Fitting a minibinder to nematode protein kinase C

This site asks a binder to handle two kinds of chemistry at once. Exposed aromatic rings and prolines offer greasy surface to cover, yet they sit among acids, amides and arginines that are costly to pull out of water without a polar partner. The target is protein kinase C from Rhabditida, and the sequence may represent just one domain.

Target sequence: MTVFNGTAKIRVVEARDLRPTEWSKRFNTNDNETAAQQLDAYVNVDCDEYHVGQTVTRPKTSTPVYNEDYQTDVHNGKVLGFTVFHDCALPPDDFVANCRIVFEDLKMKTVNDIWVDLEPHGQLHLMIEIQGSFSEVLITSSQIYSTQSCNTRVH

The binder has 90 residues and meets the site with two helices and nearby loops.

Starting binder: MSEEDRIKKEILNELSEQFYYNIEYMNDDNKGALKRIFTEHVNFLGALFGVDPSEFLNLPRDSDITGRELKEELRRRFREFRRVLERELQ

In silico complex, binder last:
């Protein structure tokens, strides 16, 4: 398993074409609002199972603009997870859409400026920079080792 | 049953439906978000019912479970937690 160790800088720039979920439609039939006006969206950022941060909520829009930055130390990282939620008056919030970015697909020491498809609908604009090294980790209960040298991991 | 218990039961049913909906549509690989949603539902319902949810929140490590297996485990734990809460009604 290829894992990343180092730092990740993540900018959540904006989203577009977000839509309310079928769940939220069941309990709110406010006929005076468009689908976009029914969505108060924020983006949650995780590195594997660990919370990195979340954006502020942008109310009543399917095209929220955030431009929010996060930095995290990454230990044997595999995936950055991005989940769009609708901010409910009472928790828990509603799931809207999500995507993932595999660390192995990112270029090191440059800004990865990408639009990613969200499932089930929409797109998310991200700028991600990573600095560190990739290594192979043998994942067994008896052996967990990482290589110490990033010089063996060019590209 | 008391009016308070009827209201708690209605909230439990609604939030259970929301939980299962969310887990079904969330990406298997977004394990952090899956754990967060589970934890939020369980903590909210625990507080509402006055039940300590700690035994349900000791979730598997990321290295020990796939995202699909995590979803199955979260569904299983949520069912067990519901049974505990339902005993508090009546």
């Amino acid at each position: 398993m290829t894992v990343f160790n180092g730092t990740a800088k993540i900018r959540v720039v904006e989203a577009r074409d977000l839509r309310p979920t079928e769940w939220s439609k069941r309990f709110n039939t406010n006929d005076n609002e468009t689908a976009a006006q029914q969505l108060d969206a924020y983006v949650n950022v995780d590195c594997d199972e660990y919370h990195v941060g979340q954006t502020v909520t942008r109310p009543k829009t399917s095209t929220p603009v955030y431009n929010e930055d996060y930095q995290t130390d990454v230990h044997n990282g595999k995936v950055l997870g991005f989940t769009v939620f609708h901010d409910c008056a009472l928790p828990p919030d509603d799931f809207v859409a999500n995507c993932r970015i595999v660390f192995e697909d990112l270029k090191m020491k440059t800004v990865n400026d990408i639009w990613v498809d969200l499932e089930p609908h929409g797109q998310l604009h991200l700028m991600i920079e990573i600095q560190g090294s990739f290594s192979e980790v043998l994942i067994t209960s008896s052996q967990i080792y990482s290589t110490q040298s990033c010089n063996t991991r060019v590209h | 049953m008391s009016e308070e218990d009827r209201i708690k039961k209605e909230i439990l049913n609604e939030l259970s439906e929301q939980f299962y909906y969310n887990i079904e549509y969330m990406n298997d690989d977004n394990k952090g978000a899956l754990k967060r949603i589970f934890t939020e539902h369980v903590n909210f319902l625990g507080a509402l019912f006055g039940v300590d949810p700690s035994e349900f929140l000791n979730l598997p490590r990321d290295s020990d479970i796939t995202g699909r297996e995590l979803k199955e485990e979260l569904r299983r734990r949520f069912r067990e937690f519901r049974r505990v809460l339902e005993r508090e009604l009546q």

Every structure and outcome here is a computed prediction, untested by experiment. Each candidate is built from the best design so far, called the reference, and compared with it. Swaps are always in the binder.

1. How is predicted binding affected by N22R and G32R? The binder's Asn22, in helix 1, rests on target Phe95, while Gly32, in helix 2, grazes the target's acidic Asp46, Asp48 and Glu49. Result: Negatively, by a wide margin. The candidate has no reliable docked position. Two long arginines may be hard to accommodate, but neither can be blamed individually.

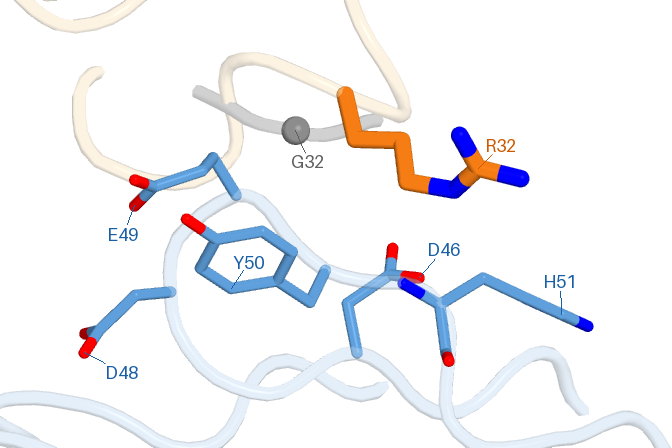
G32R near target Asp46, Asp48 and Glu49, with the old side chain gray, the new one orange and target residues blue. Throughout, dashed lines are the polar contacts of just the one model drawn; some don't hold up in repeat predictions, and the text doesn't count them.

2. Is N30H with K31Q a gain or a loss? Binder loop residue Asn30 hydrogen-bonds to target Asn98 and the Cys99 backbone, and Lys31, in helix 2, only brushes target Asp48 and Glu49. Result: A predicted loss. His30 keeps both bonds and lies against target Gly81 and Asn98 through Arg100, while Gln31 makes no lasting contact. The added packing does not explain the decline, though removing a positive charge near two acids might contribute.

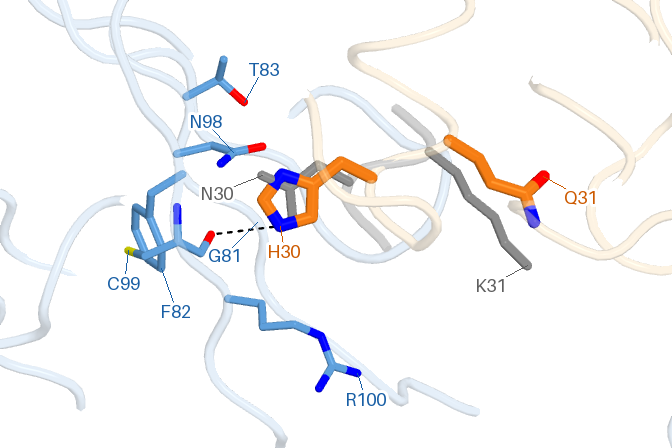
N30H and K31Q, with target Gly81, Asn98, Cys99 and Arg100.

3. Say we put Q18F and H41F into the binder: gain, loss or no real change? Gln18, in helix 1, touches target Trp23 and hydrogen-bonds to Asp94, and His41, in helix 2, leans on target Pro92. Result: A large predicted loss. No convincing complex emerges. Phenylalanine cannot supply glutamine's hydrogen bond, a plausible cause, although either swap could be responsible.

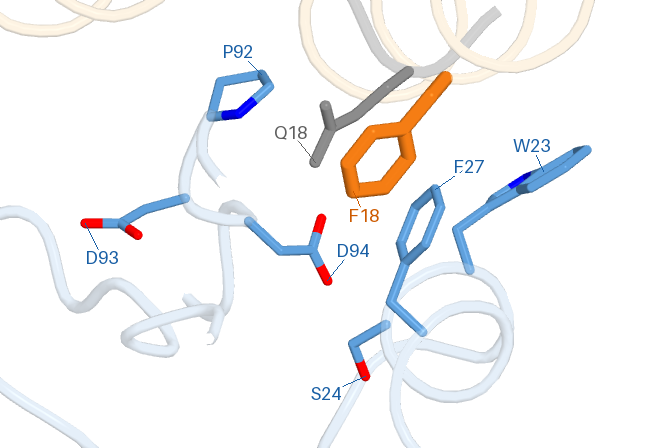
Q18F among target Trp23, Phe27, Pro92 and Asp94.

4. Do N30L and G32K give the target a stronger partner than the reference? They replace the loop amide bonded to target Asn98 and Cys99, and the glycine skirting the acidic patch. Result: Yes, a far stronger one in the prediction, and this candidate becomes the reference. Leu30 trades the hydrogen bonds for packing against target Gly81 and Asn98, Lys32 lies along target Asp46 and Glu49, and binder Phe44 now reaches target Pro92. Nonpolar cover for the strands and a positive charge beside the acids could both help, but their shares are unknown.

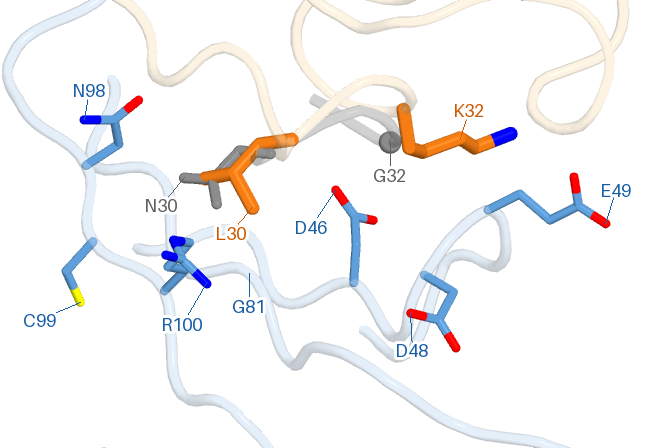
N30L and G32K, with target Asp46, Glu49, Gly81 and Asn98.

5. How do E14L and D62S affect modelled binding? Glu14, in helix 1, touches target Trp23 and forms a salt bridge with Arg26. Binder loop residue Asp62 sits against the similarly charged target Glu49. Result: Positively, and both swaps are carried forward. Leu14 meets target Trp23 and Phe27 and makes a backbone hydrogen bond to Trp23, while Ser62 hydrogen-bonds to Glu49. Binder Glu17 slips off Trp23. Covering aromatic rings and relieving repulsion may together outweigh the lost salt bridge.

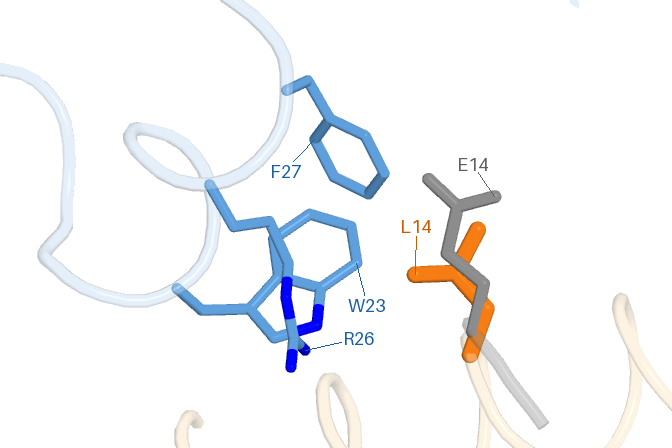
E14L beside target Trp23, Arg26 and Phe27.

6. Would you call Q18L with I37M a gain or a loss? Gln18 links target Trp23 and Asp94, and Ile37, in helix 2, sits on target Phe85. Result: A heavy loss, as computed. The candidate cannot be placed with confidence. Leucine has no polar group for Asp94, and the longer methionine may fit Phe85 poorly, but the two effects cannot be separated.

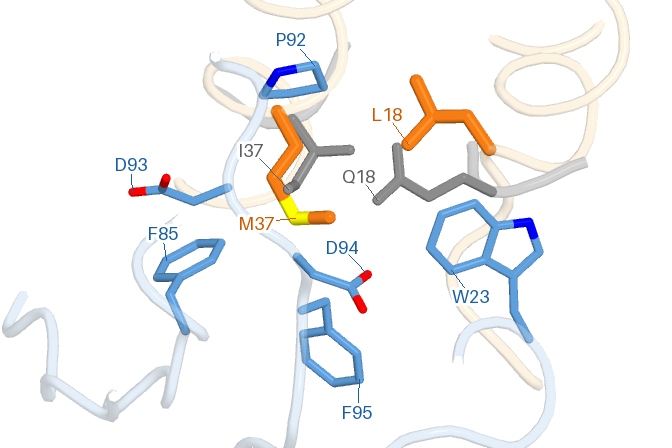
Q18L and I37M overlaid on the reference pose, with target Trp23, Phe85 and Asp94.

7. Suppose we make H41V alone, replacing the helix 2 ring that rests on target Pro92. Gain, loss or little change? Result: A large predicted loss. No dependable binding arrangement remains. A short, branched valine probably cannot reproduce the way a flat histidine ring meets proline, and this single swap marks the position as sensitive.

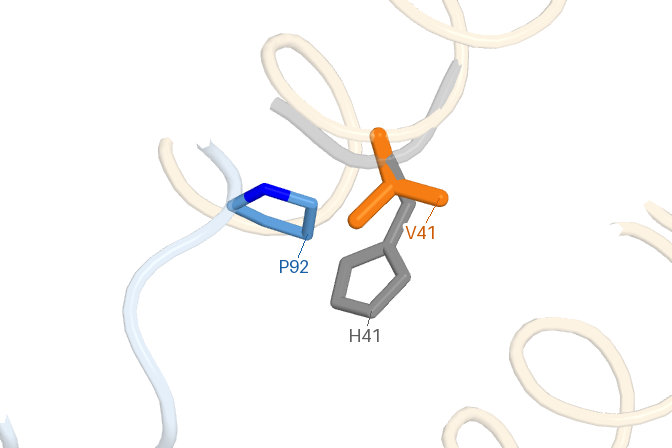
H41V overlaid on the reference pose, beside target Pro92.

8. Does the target get a stronger partner from K32P and R36Y? Both sit in helix 2, where Lys32 touches target Asp46 and Glu49, and Arg36 hydrogen-bonds to target Tyr42 and Asn44 while lying on Phe85. Result: No, a weaker one is predicted. Pro32 still touches both acids, and Tyr36 keeps Tyr42 and Phe85 but loses Asn44. Giving up that bond and two positive charges may cost more than new contacts elsewhere return.

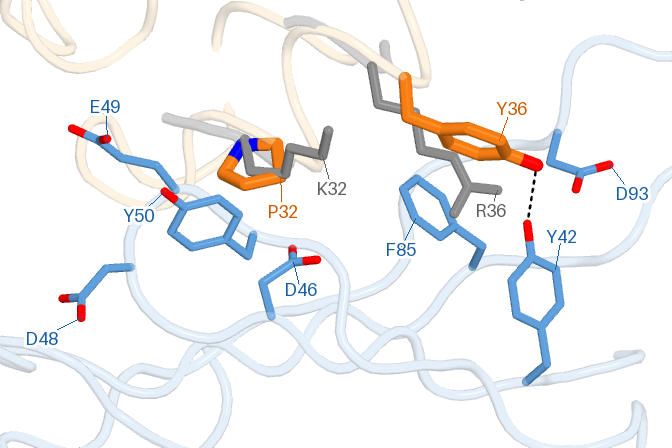
R36Y and K32P, with target Tyr42, Asp46, Glu49 and Phe85.

9. How is expected binding affected by L14Y and E40R? Leu14 covers target Trp23 and Phe27, while Glu40, in helix 2, hardly reaches target Pro92 and Asp93. Result: Negatively. Tyr14 stays on both rings but loses the backbone bond to Trp23, and Arg40 remains peripheral. Binder Gln18 also loses its bond to target Asp94, so the bulkier tyrosine may be nudging helix 1, though E40R could contribute.

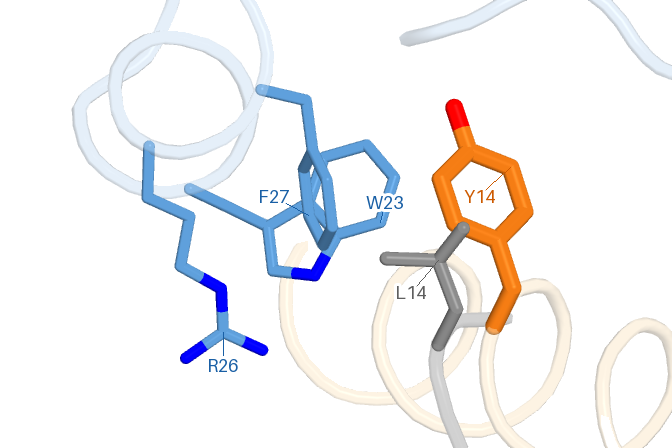
L14Y next to target Trp23, Arg26 and Phe27.

10. Is the Q18R and N27P candidate a gain or a loss? Gln18 contacts target Trp23 and Asp94, and loop residue Asn27 uses its backbone to hydrogen-bond to target Asn98. Result: By prediction, a severe loss. The binder finds no clear seat. Arginine may be too long for glutamine's space, and proline could distort a loop that engages the target through its main chain.

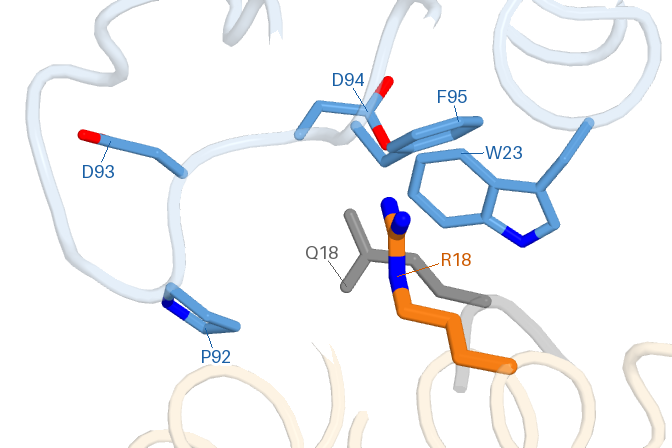
Q18R overlaid on the reference pose, near target Trp23, Asp94 and Phe95.

11. Say we introduce N27A and S62N: gain, loss or neither? In the binder's loops, the Asn27 backbone bonds to target Asn98 and Ser62 bonds to target Glu49. Result: A large computed loss. Ala27 preserves the backbone bond, while Asn62 touches Glu49 without bonding. Further away, binder Leu15 leaves target Pro92 and Tyr21 leaves target Glu22, although binder Tyr25 gains contacts. These scattered changes suggest that altering the loops shifts how the binder sits.

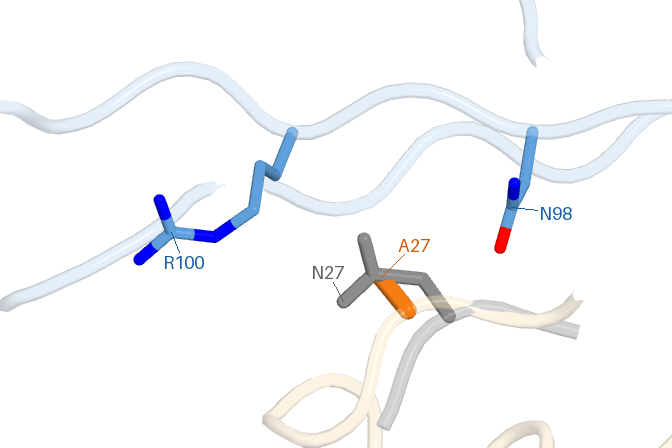
N27A alongside target Asn98 and Arg100.

12. Would E17S and M26L make a stronger partner? Glu17, in helix 1, forms a salt bridge with target Arg26, and loop residue Met26 presses on target Phe95. Result: No, the modelled partner is far weaker. Its placement is too uncertain to read contacts from. Serine cannot keep the charge pair, and branched leucine may follow the ring less well than flexible methionine; either could matter.

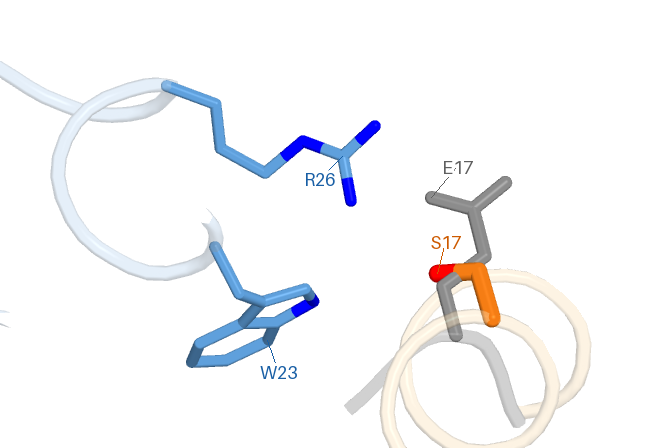
E17S overlaid on the reference pose, with target Trp23 and Arg26.

13. How do L15F and Y21F affect predicted binding? In helix 1, Leu15 touches target Pro92, while Tyr21 lies against target Thr21, Glu22 and Trp23 and hydrogen-bonds to the Glu22 backbone. Result: Very negatively. There is no trustworthy complex to inspect. Crowding at Pro92 and loss of the tyrosine hydroxyl are both possible causes.

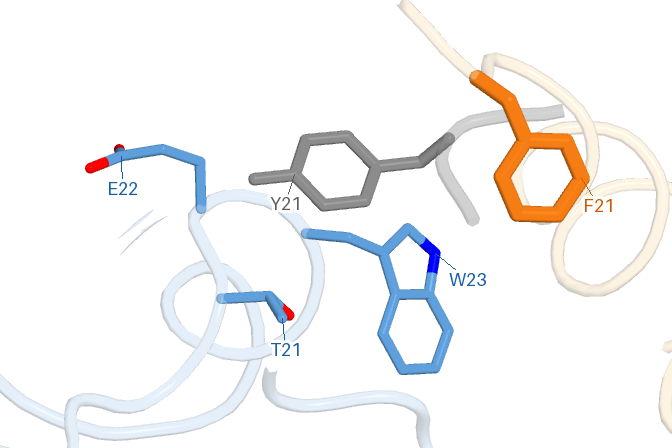
Y21F overlaid on the reference pose, by target Thr21, Glu22 and Trp23.

14. Is D29E a gain or a loss? Asp29, in the loop between the two helices, nestles against target Arg100 in a salt bridge. Result: A major predicted loss. The candidate has no well-defined position on the target. Since the charge is unchanged, the likely problem is geometry: one extra methylene may misplace the acid or unsettle the loop.

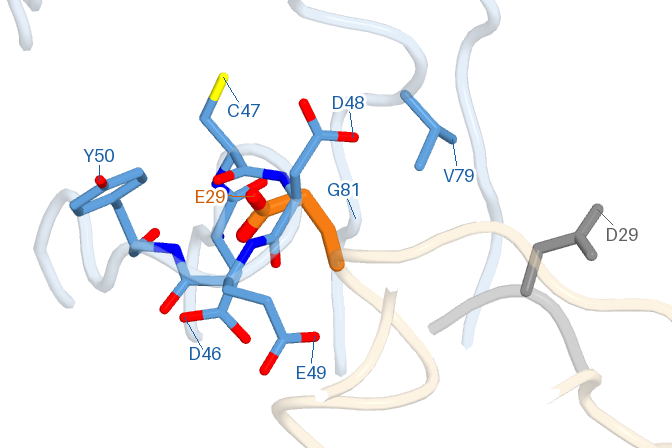
D29E, with target Asp46, Asp48, Glu49, Val79 and Gly81.

15. Suppose we make K32P by itself, replacing the lysine that lies along target Asp46 and Glu49. Gain, loss or no real change? Result: A predicted loss. Pro32 touches the same acids, but binder Ser62 loses its bond to Glu49, even as Arg36 gains a salt bridge to target Asp93. Losing lysine's charge is a plausible reason. This swap is harmful alone, so candidate 8 says little about R36Y.

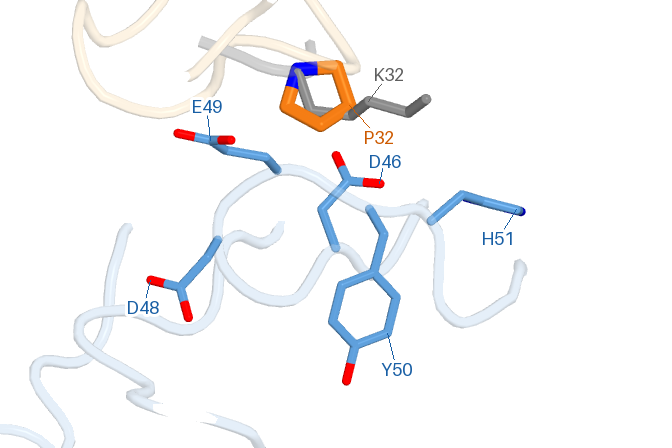
K32P facing target Asp46, Asp48 and Glu49.

16. Does R36M offer the target a stronger partner? Arg36 bonds to target Tyr42 and Asn44 and rests on Phe85. Result: No, it is predicted to be weaker. Met36 keeps the Phe85 contact but makes neither hydrogen bond. Arginine's polar tip therefore seems to contribute, and new contacts from binder Asn22 and Tyr25 to target Phe95 do not compensate.

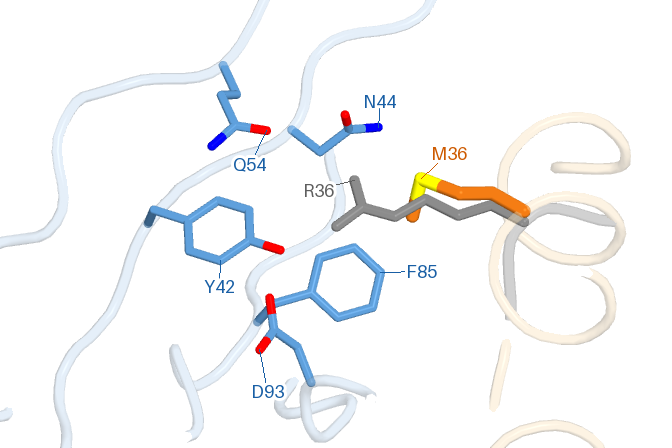
R36M among target Tyr42, Asn44 and Phe85.

17. How is computed binding affected when L30Y accompanies R36M? Leu30 covers target Gly81 and Asn98, and Arg36 engages target Tyr42, Asn44 and Phe85. Result: Negatively, and sharply so. Met36 again keeps only Phe85, while Tyr30 hydrogen-bonds to target Asp46 and the backbones of Gly81 and Phe82. The decline exceeds that of R36M alone, implicating tyrosine despite its extra bonds. The contacts do not show why, but the ring may be too bulky here.

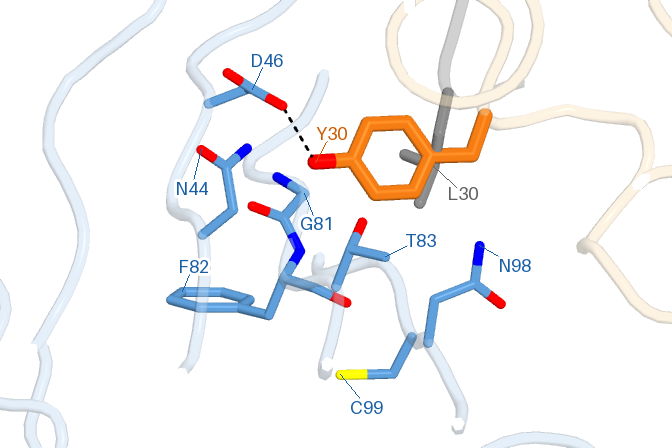
L30Y, with target Asp46, Gly81, Phe82 and Asn98.

18. Would you judge I37V a gain or a loss? It trims one carbon from the helix 2 side chain that sits on target Phe85. Result: A predicted gain, and this candidate becomes the reference. Val37 retains Phe85, binder Asn22 gains a bond to the target's Phe95 backbone, and Tyr21 lets go of target Thr21 and Glu22. The smaller side chain may let the helices settle more comfortably. The Asn22 bond also appears in poorer candidates, so it is not a sufficient explanation.

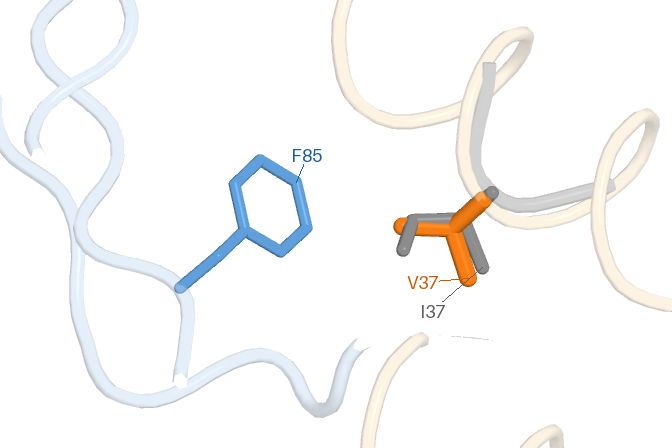
I37V beside target Phe85.

The best design overall is candidate 18, which carries E14L, N30L, G32K, I37V and D62S and is predicted to bind far better than the start.

Final binder: MSEEDRIKKEILNLLSEQFYYNIEYMNDDLKKALKRVFTEHVNFLGALFGVDPSEFLNLPRSSDITGRELKEELRRRFREFRRVLERELQ

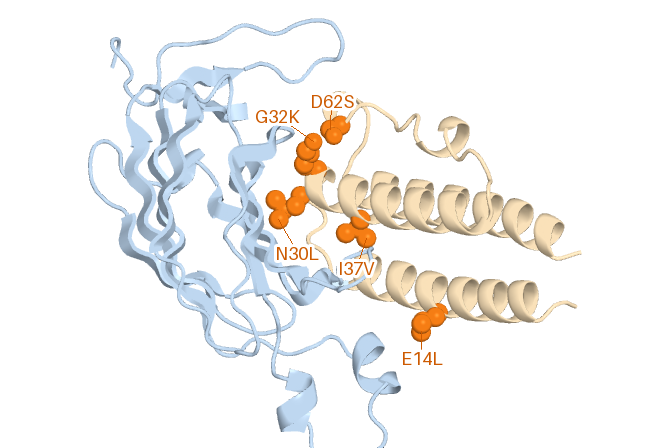
The whole final complex, with the target pale blue, the binder pale orange and side chains that differ from the start shown as orange spheres.

What does this target want from a binder? The predictions favor modest aliphatic side chains at three spots: Leu14 on the target's Trp23 and Phe27, Leu30 over its Gly81 and Asn98, and Val37 on its Phe85. Beside the target's acidic Asp46 and Glu49, they favor lysine at binder position 32 and a small, neutral hydrogen-bond donor at 62. The choices at 14, 30 and 62 rest on paired swaps, so their individual value is less certain.

The predictions also favor keeping Asp29 for target Arg100, Arg36 for target Tyr42 and Asn44, and His41 for target Pro92, each supported by a single swap. Gln18, linking target Trp23 and Asp94, looks worth preserving too: every candidate replacing it fares far worse, though always with a second swap.

The changes to avoid, on this computed evidence, are rings at binder position 30, proline at 32, a longer acid at 29 and loss of the polar tip at 36. Size and placement appear to matter more here than simply adding contacts.